The target is 7,8-dihydroneopterin aldolase from a bacterium of the candidate division Zixibacteria, an enzyme of folate biosynthesis.

Target sequence: MADKIKVSNMVFYAYHGTSSAERKTGNRFEVDVEVQADLSKAAKSDKLADTISYTRIYHMTNELFSFKKYNLIEKVGYLLADKIMEEFSPEKVTIRIRKKIPPIPGNLDHVEIEIEKP

The starting design was a 93-residue minibinder: GKEELLKKYEKMEDLAEYVLKNGGERTEEVIQKLREIIKFIKENNMPEILLDMAQNLRNMFRYLEEYEKDEFSEEAKEAVSRRLKNFKDIIKQ

Here is the predicted structure of the unmutated complex.
Amino acid sequence: MADKIKVSNMVFYAYHGTSSAERKTGNRFEVDVEVQADLSKAAKSDKLADTISYTRIYHMTNELFSFKKYNLIEKVGYLLADKIMEEFSPEKVTIRIRKKIPPIPGNLDHVEIEIEKP
Amino acid sequence: GKEELLKKYEKMEDLAEYVLKNGGERTEEVIQKLREIIKFIKENNMPEILLDMAQNLRNMFRYLEEYEKDEFSEEAKEAVSRRLKNFKDIIKQ
């Protein structure tokens, strides 16, 4: 059994994309981060220092989506996963990124990527 | 409606530009003005894109308050300035 921290449906309005229209008009992005790690130390100590800060995870995500510019959500996802692995050394991180208005002709709700590390 | 939102936006924009130029002492005031804008958008059932943009702006200022408090990077200033312009453009449509 593995404990997890989930930060679900973080919403950003951002301008990532390859097309001029995406970079000018922007998109709603929805992001999930799941971190698998043993939470028992924090449960025993009741100390913030012994867990993984979900507030910090939100800020790391916000930095990439709101303050940086990238062409591909795959790049953002890999960068975010790498940053989380580096800062917290969790057992596993899973990132899901949804782009709500994809540049695909067709009737669909979103495009989603899912990235797992290691 | 739109005209009232634009007046609220312009007051927030003035303070936001001051904060971006002079550092983050008054960043909490910008955040509070953005909360008022968000409440107004919700209460008046305005388009979701306005809500998404206003919420993202508020969260950008929360990030700046936490991590760049005394002096904002040029990258951060440019990112916020672009969002301010884009939000204003959408309000006017």

The site on the target combined strand residues (Val11, Phe12, Tyr13, Arg28), a helical face running from Thr55 to Phe67, and the loop residues Tyr15, Lys68 and Lys69. The binder met it with its third and fourth helices.

All structures and binding changes here are a computer model's predictions, not observations. Each variant was built on the incumbent, the best design up to that point, and compared with it. Residues belong to the binder unless marked as the target's.

## Variant 1: position 83

Predicted affinity after Arg83Ile stood about level with the incumbent's, and the change was not kept. On helix 4, arginine had hydrogen-bonded to the backbone of target Tyr13 and to target Ser66, and rested against target Tyr15. Isoleucine traded those contacts for packing against target Tyr13, which may have offset the lost bonds.

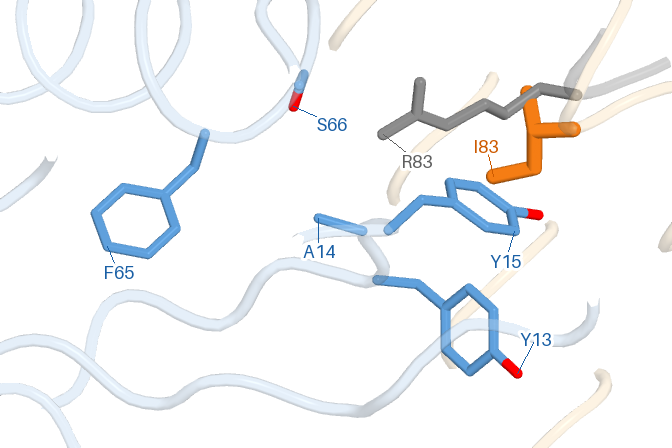
Arg83Ile near target Tyr13, Tyr15 and Ser66, with the old side chain gray, the new one orange and target residues blue. These views use one predicted model apiece and draw its polar contacts as dashes; the text follows the consensus of the predictions, so the two can differ.

## Variant 2: position 56

For Asn56Gln, the computed result was a decrease in binding, and the change was dropped. The longer amide on helix 3 kept asparagine's hydrogen bonds to target Ser66 and the target Tyr13 backbone. Nearby, Arg83 lost its packing with target Ser66, and Asn86 with target Tyr15, but other contacts formed, so the cause was unclear.

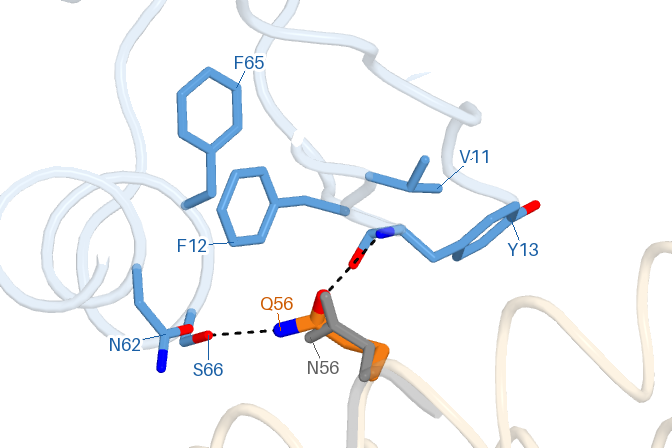
Asn56Gln beside target Phe12, Tyr13 and Ser66.

## Variant 3: positions 56, 63, 75 and 76

With Asn56Asp, Tyr63Phe, Glu75Asp and Ala76Thr in place, the binder was predicted to fall far short of the incumbent. No reliable bound arrangement emerged, so there were no new contacts to read. Aspartate lacks the amide hydrogens that asparagine can donate to a backbone, a possible liability, but any of these changes could have contributed.

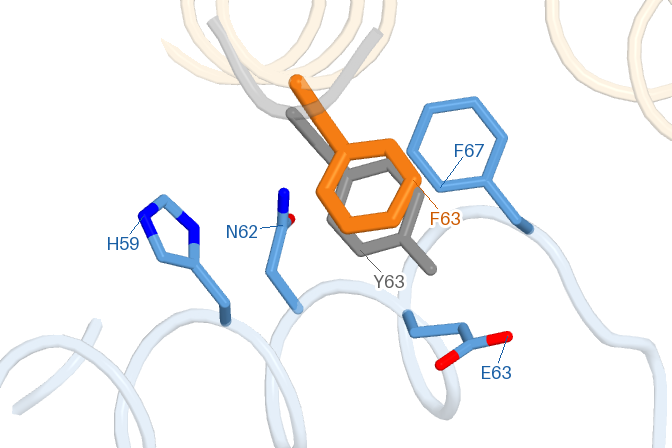
Tyr63Phe with target His59, Glu63 and Phe67.

## Variant 4: positions 56, 67, 76 and 83

Predicted affinity after Asn56Gln, Tyr67Val, Ala76Gln and Arg83His stood above the incumbent's, and all four were carried forward. Gln56 kept the hydrogen bonds of asparagine, and Gln76 lay against target Phe67 as alanine had. His83 replaced arginine's bonds with one to target Tyr15 and leaned on target Tyr13. Val67 gave up tyrosine's bond to target Arg56 and only grazed target His59.

No single change can take the credit. Asn56Gln had lost on its own, so its effect probably depended on its neighbours, or the other changes outweighed it.

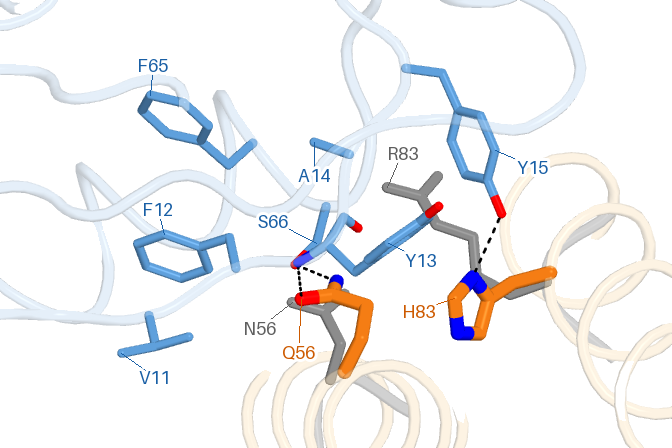
Asn56Gln and Arg83His near target Phe12, Tyr13, Tyr15 and Ser66.

## Variant 5: position 53

Met53Glu brought a large decrease in computed binding. Glutamate still touched target Tyr13 and even added a hydrogen bond to target Tyr15, but His83 lost target Tyr13, and Asn59 lost target Val11 and Phe12. Putting a charge where greasy methionine had covered an aromatic ring probably cost more than the new bond repaid.

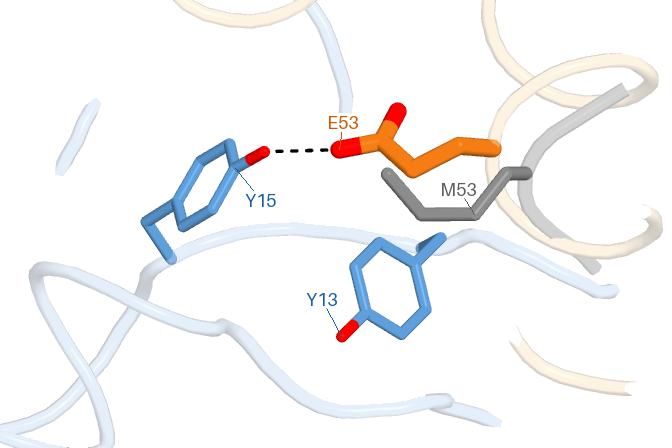
Met53Glu next to target Tyr13 and Tyr15.

## Variant 6: position 79

With Ala79Ile, the binder underperformed the incumbent in the model. Both residues contacted target Phe67 from helix 4, but with isoleucine Met60 lost target Ser66 and Leu64 lost target Phe67. The branched side chain may have been too bulky for a spot where the surfaces sat close together.

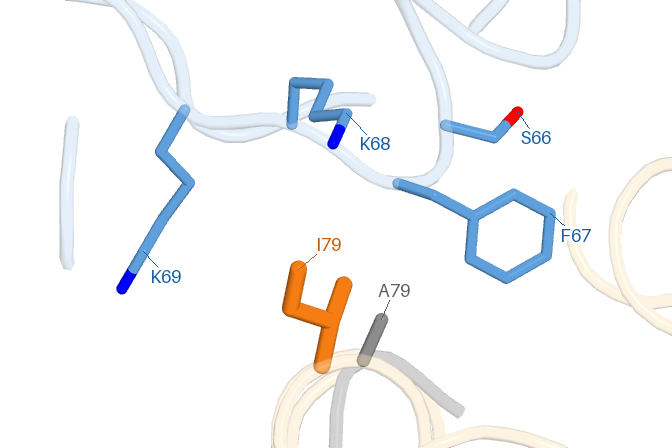
Ala79Ile with target Ser66, Phe67 and Lys68.

## Variant 7: positions 48, 63, 66 and 83

Predicted affinity after Glu48Asp, Tyr63Leu, Glu66Phe and His83Asn stood below the incumbent's. Leu63 still lay along the target helix but could not make tyrosine's hydrogen bond to target Glu63. Asn83 only brushed the target tyrosines that histidine had engaged, and Asp48 lost a faint contact with target Arg28. Phe66 touched target His59, as glutamate had. The losses at 63 and 83 were plausible causes, though neither was isolated.

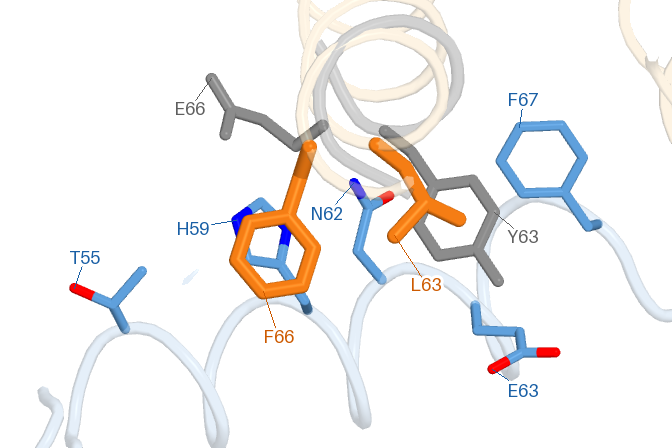
Tyr63Leu and Glu66Phe near target His59, Glu63 and Phe67.

## Variant 8: position 83

For His83Trp, the model gave a large decrease in binding. Tryptophan lay against target Tyr13 and Tyr15 but lost the hydrogen bond to the latter, while Asn86 lost its bond to the target Lys24 backbone. Since isoleucine had earlier been tolerated here without hydrogen bonding, the broad, rigid ring was the likelier problem.

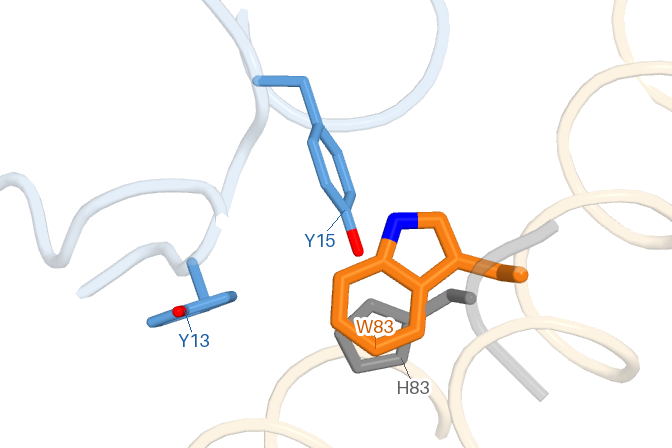
His83Trp with target Tyr13 and Tyr15.

## Variant 9: positions 45, 56, 60 and 76

With Asn45Gly, Gln56Ser, Met60Ala and Gln76Ser, the binder was expected to bind far more weakly than the incumbent. Ser56 and Ala60 both lost their predecessors' contacts with target Ser66, and His83 disengaged from target Tyr13 and Tyr15. Ser76 still touched target Phe67, and loop position 45 stayed off the interface. Shrinking several side chains together probably left the centre underfilled.

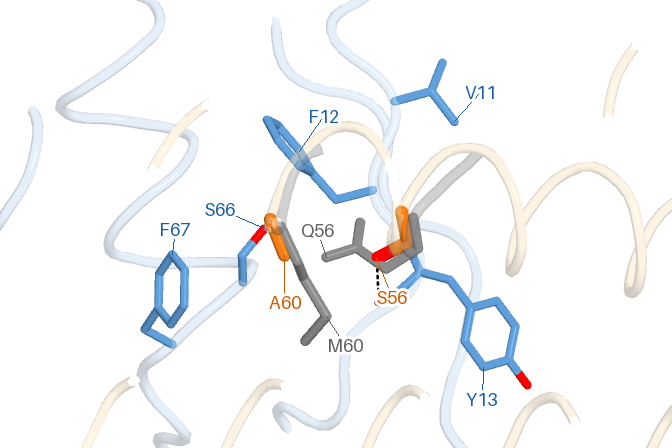
Gln56Ser and Met60Ala near target Tyr13, Ser66 and Phe67.

## Variant 10: position 66

Predicted affinity after Glu66Tyr stood above the incumbent's, and this variant became the new incumbent. Both side chains reached from helix 3 to target His59, so the contact partners did not explain the gain. An aromatic ring may cover histidine better, and the change also removed a negative charge from the neighbourhood of target Glu63. Phenylalanine here had been part of a losing variant, where other changes could have masked a benefit.

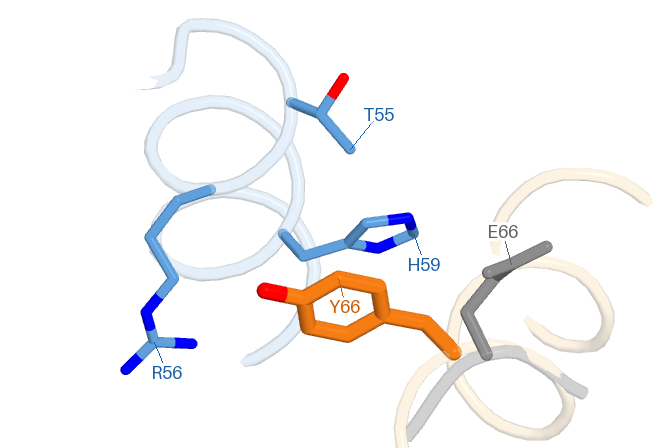
Glu66Tyr beside target Thr55, Arg56 and His59.

## Variant 11: positions 52, 60, 62 and 79

Together, Asp52Val, Met60His, Arg62Lys and Ala79Leu produced a large decrease in computed binding. Val52 touched target Tyr13 and Arg28 but forfeited aspartate's salt bridge to that arginine. His60 kept methionine's partners, Lys62 made no lasting contact, and Leu79 extended to target Lys68. Asn59 lost its hold on target Val11, Phe12 and Asn62. The missing salt bridge and extra bulk at 79 were both suspects.

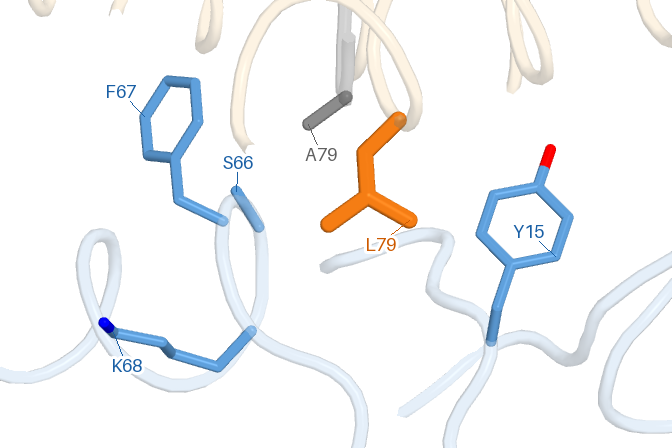
Ala79Leu with target Tyr15, Phe67 and Lys68.

## Variant 12: position 80

With Val80Thr, the binder appeared to match the incumbent in the model, and valine stayed. The two similarly shaped side chains only skimmed target Phe67. Leu64 lost its contact with that ring while Phe72 gained one, with little net effect.

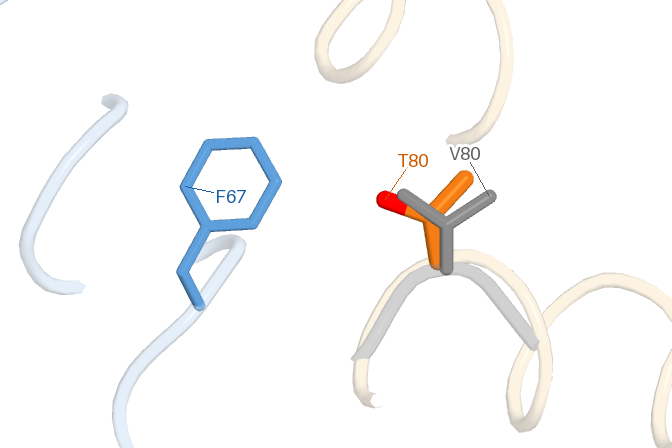
Val80Thr near target Phe67.

## Variant 13: position 62

Predicted affinity after Arg62Ser stood roughly level with the incumbent's, and the change was not adopted. Either residue made only glancing contact with target Tyr58 and His59, suggesting that arginine's length and charge added little.

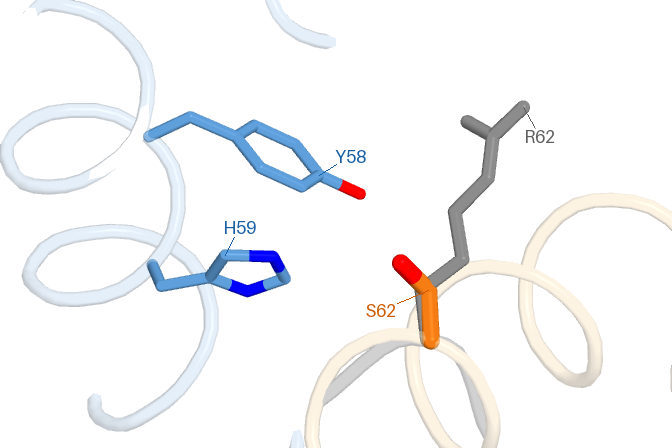
Arg62Ser near target Tyr58 and His59.

## Variant 14: position 48

Glu48Gln left computed binding about the same and was not kept. Glutamate had formed a salt bridge with target Arg28 in the starting design, but in the incumbent it scarcely reached that residue, and glutamine did likewise. Asp52 still supplied the pairing, which probably made this charge dispensable.

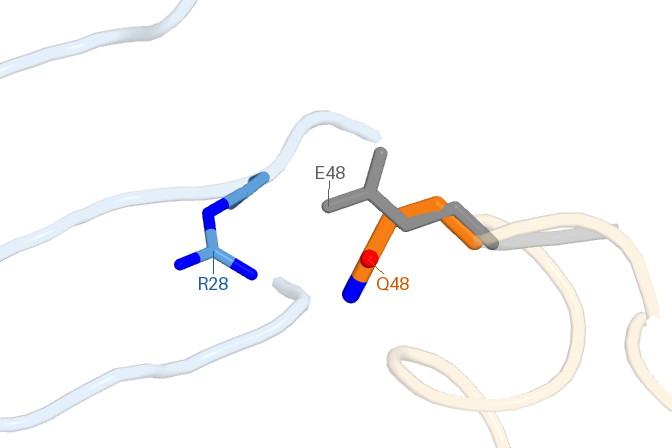
Glu48Gln near target Arg28.

## Variant 15: position 89

With Asp89Glu, the binder was predicted to match the incumbent, which stayed. Neither acid had a stable contact with the target from this end of helix 4.

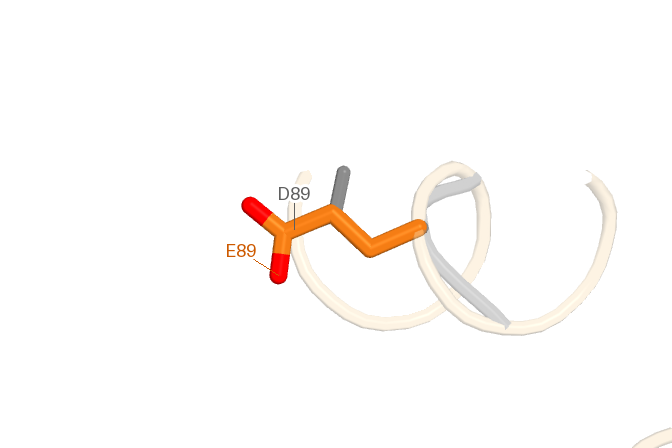
Asp89Glu, with no target residue close enough to draw.

## Variant 16: positions 48, 66, 75 and 79

Predicted affinity after Glu48Thr, Tyr66Pro, Glu75Asn and Ala79Met stood far below the incumbent's. Pro66 lost target His59, and proline tends to disrupt a helix. Asn75 exchanged the salt bridge with target Lys68 for a hydrogen bond to the target Phe67 backbone, while Thr48 remained marginal. Met79 spread to target Tyr15 and Lys69, and Asn59 again lost most of its partners. The added contacts evidently did not compensate.

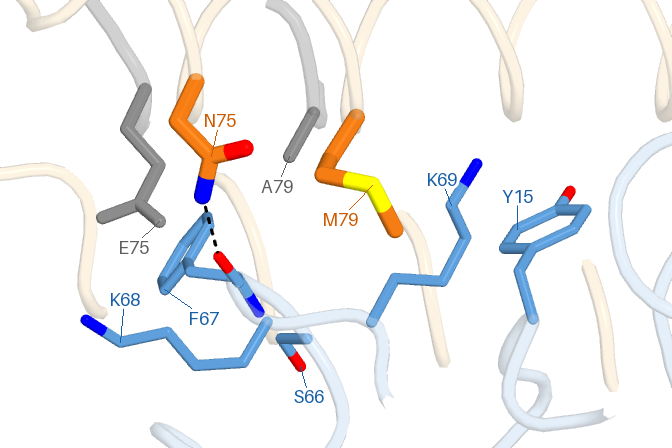
Ala79Met and Glu75Asn near target Tyr15, Phe67, Lys68 and Lys69.

## Variant 17: position 31

For Ile31Leu, the model showed essentially no change in binding, and isoleucine stayed. This conservative swap lay on helix 2, where neither residue engaged the target.

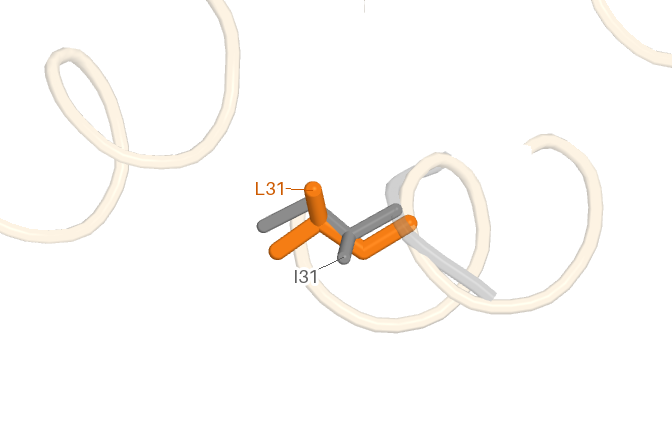
Ile31Leu, with no target residue near enough to show.

## Variant 18: positions 49, 59, 63 and 75

With Ile49Leu, Asn59Pro, Tyr63Gly and Glu75Ser, the binder was predicted to underperform the incumbent. Leu49 retained target Tyr13, but Pro59 kept only the backbone-mediated bond with target Asn62, losing target Val11, Phe12 and Tyr58. Gly63 gave up tyrosine's broad contact with the target helix, and Ser75 lost the salt bridge. Proline and glycine may also have destabilized helix 3.

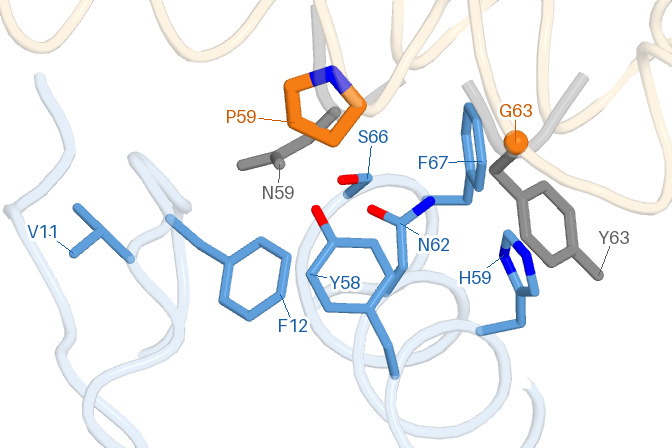
Asn59Pro and Tyr63Gly near target Phe12, Tyr58, His59, Asn62 and Phe67.

## Variant 19: positions 62, 64, 75 and 86

Predicted affinity after Arg62Gln, Leu64Gln, Glu75Arg and Asn86Gln stood below the incumbent's. Arg75 put a positive charge beside target Lys68, turning a salt bridge into a likely repulsion. Gln64 lost leucine's contact with target Phe67, Gln86 moved from target Tyr15 and Lys24 to target Thr25, and Gln62 stayed peripheral. The charge reversal was a plausible contributor but was not tested alone.

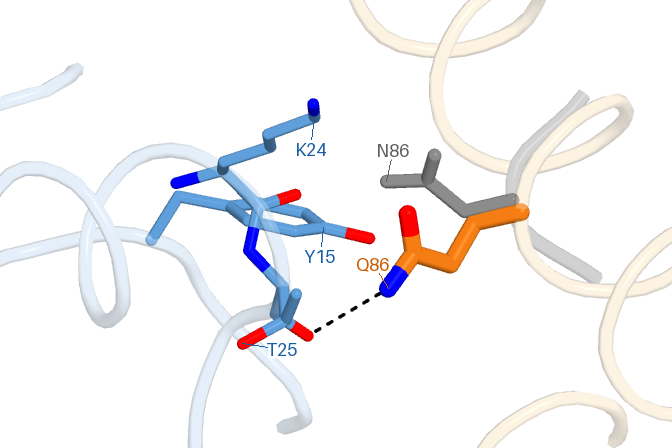
Asn86Gln near target Tyr15, Lys24 and Thr25.

## What this target wants

The best design was variant 10, which carried Asn56Gln, Glu66Tyr, Tyr67Val, Ala76Gln and Arg83His. It was predicted to bind far better than the starting design, with a confidently modelled interface.

Final sequence: GKEELLKKYEKMEDLAEYVLKNGGERTEEVIQKLREIIKFIKENNMPEILLDMAQQLRNMFRYLEYVEKDEFSEEQKEAVSRHLKNFKDIIKQ

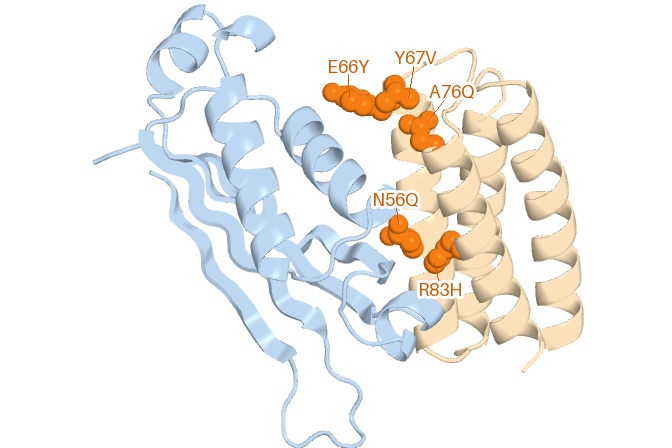
The final complex, with the target pale blue, the binder pale orange and side chains that differ from the start as orange spheres.

The predictions favored covering the target's exposed rings: Ile49 and Met53 on target Tyr13, Met60 and Leu64 around target Phe67, Tyr63 along the target helix, and Tyr66 on target His59. Of these, the single changes spoke most directly for an uncharged residue at 53 and tyrosine at 66. Close fits seemed to suit alanine at 79 and histidine at 83.

Polar side chains completed the modelled interface. Amides at 56 and 59 bonded to the backbone of the target strand, His83 and Asn86 bonded to target Tyr15, and acids at 52 and 75 paired with target Arg28 and Lys68. Much of the support for these came from grouped changes, making it less certain. Positions 31, 48, 62, 80 and 89 tolerated the single substitutions tried.

The predictions argued against glutamate at 53, added bulk at 79 and tryptophan at 83. More tentatively, they disfavored shrinking the central side chains, putting proline or glycine in helix 3, and placing a positive charge opposite target Lys68.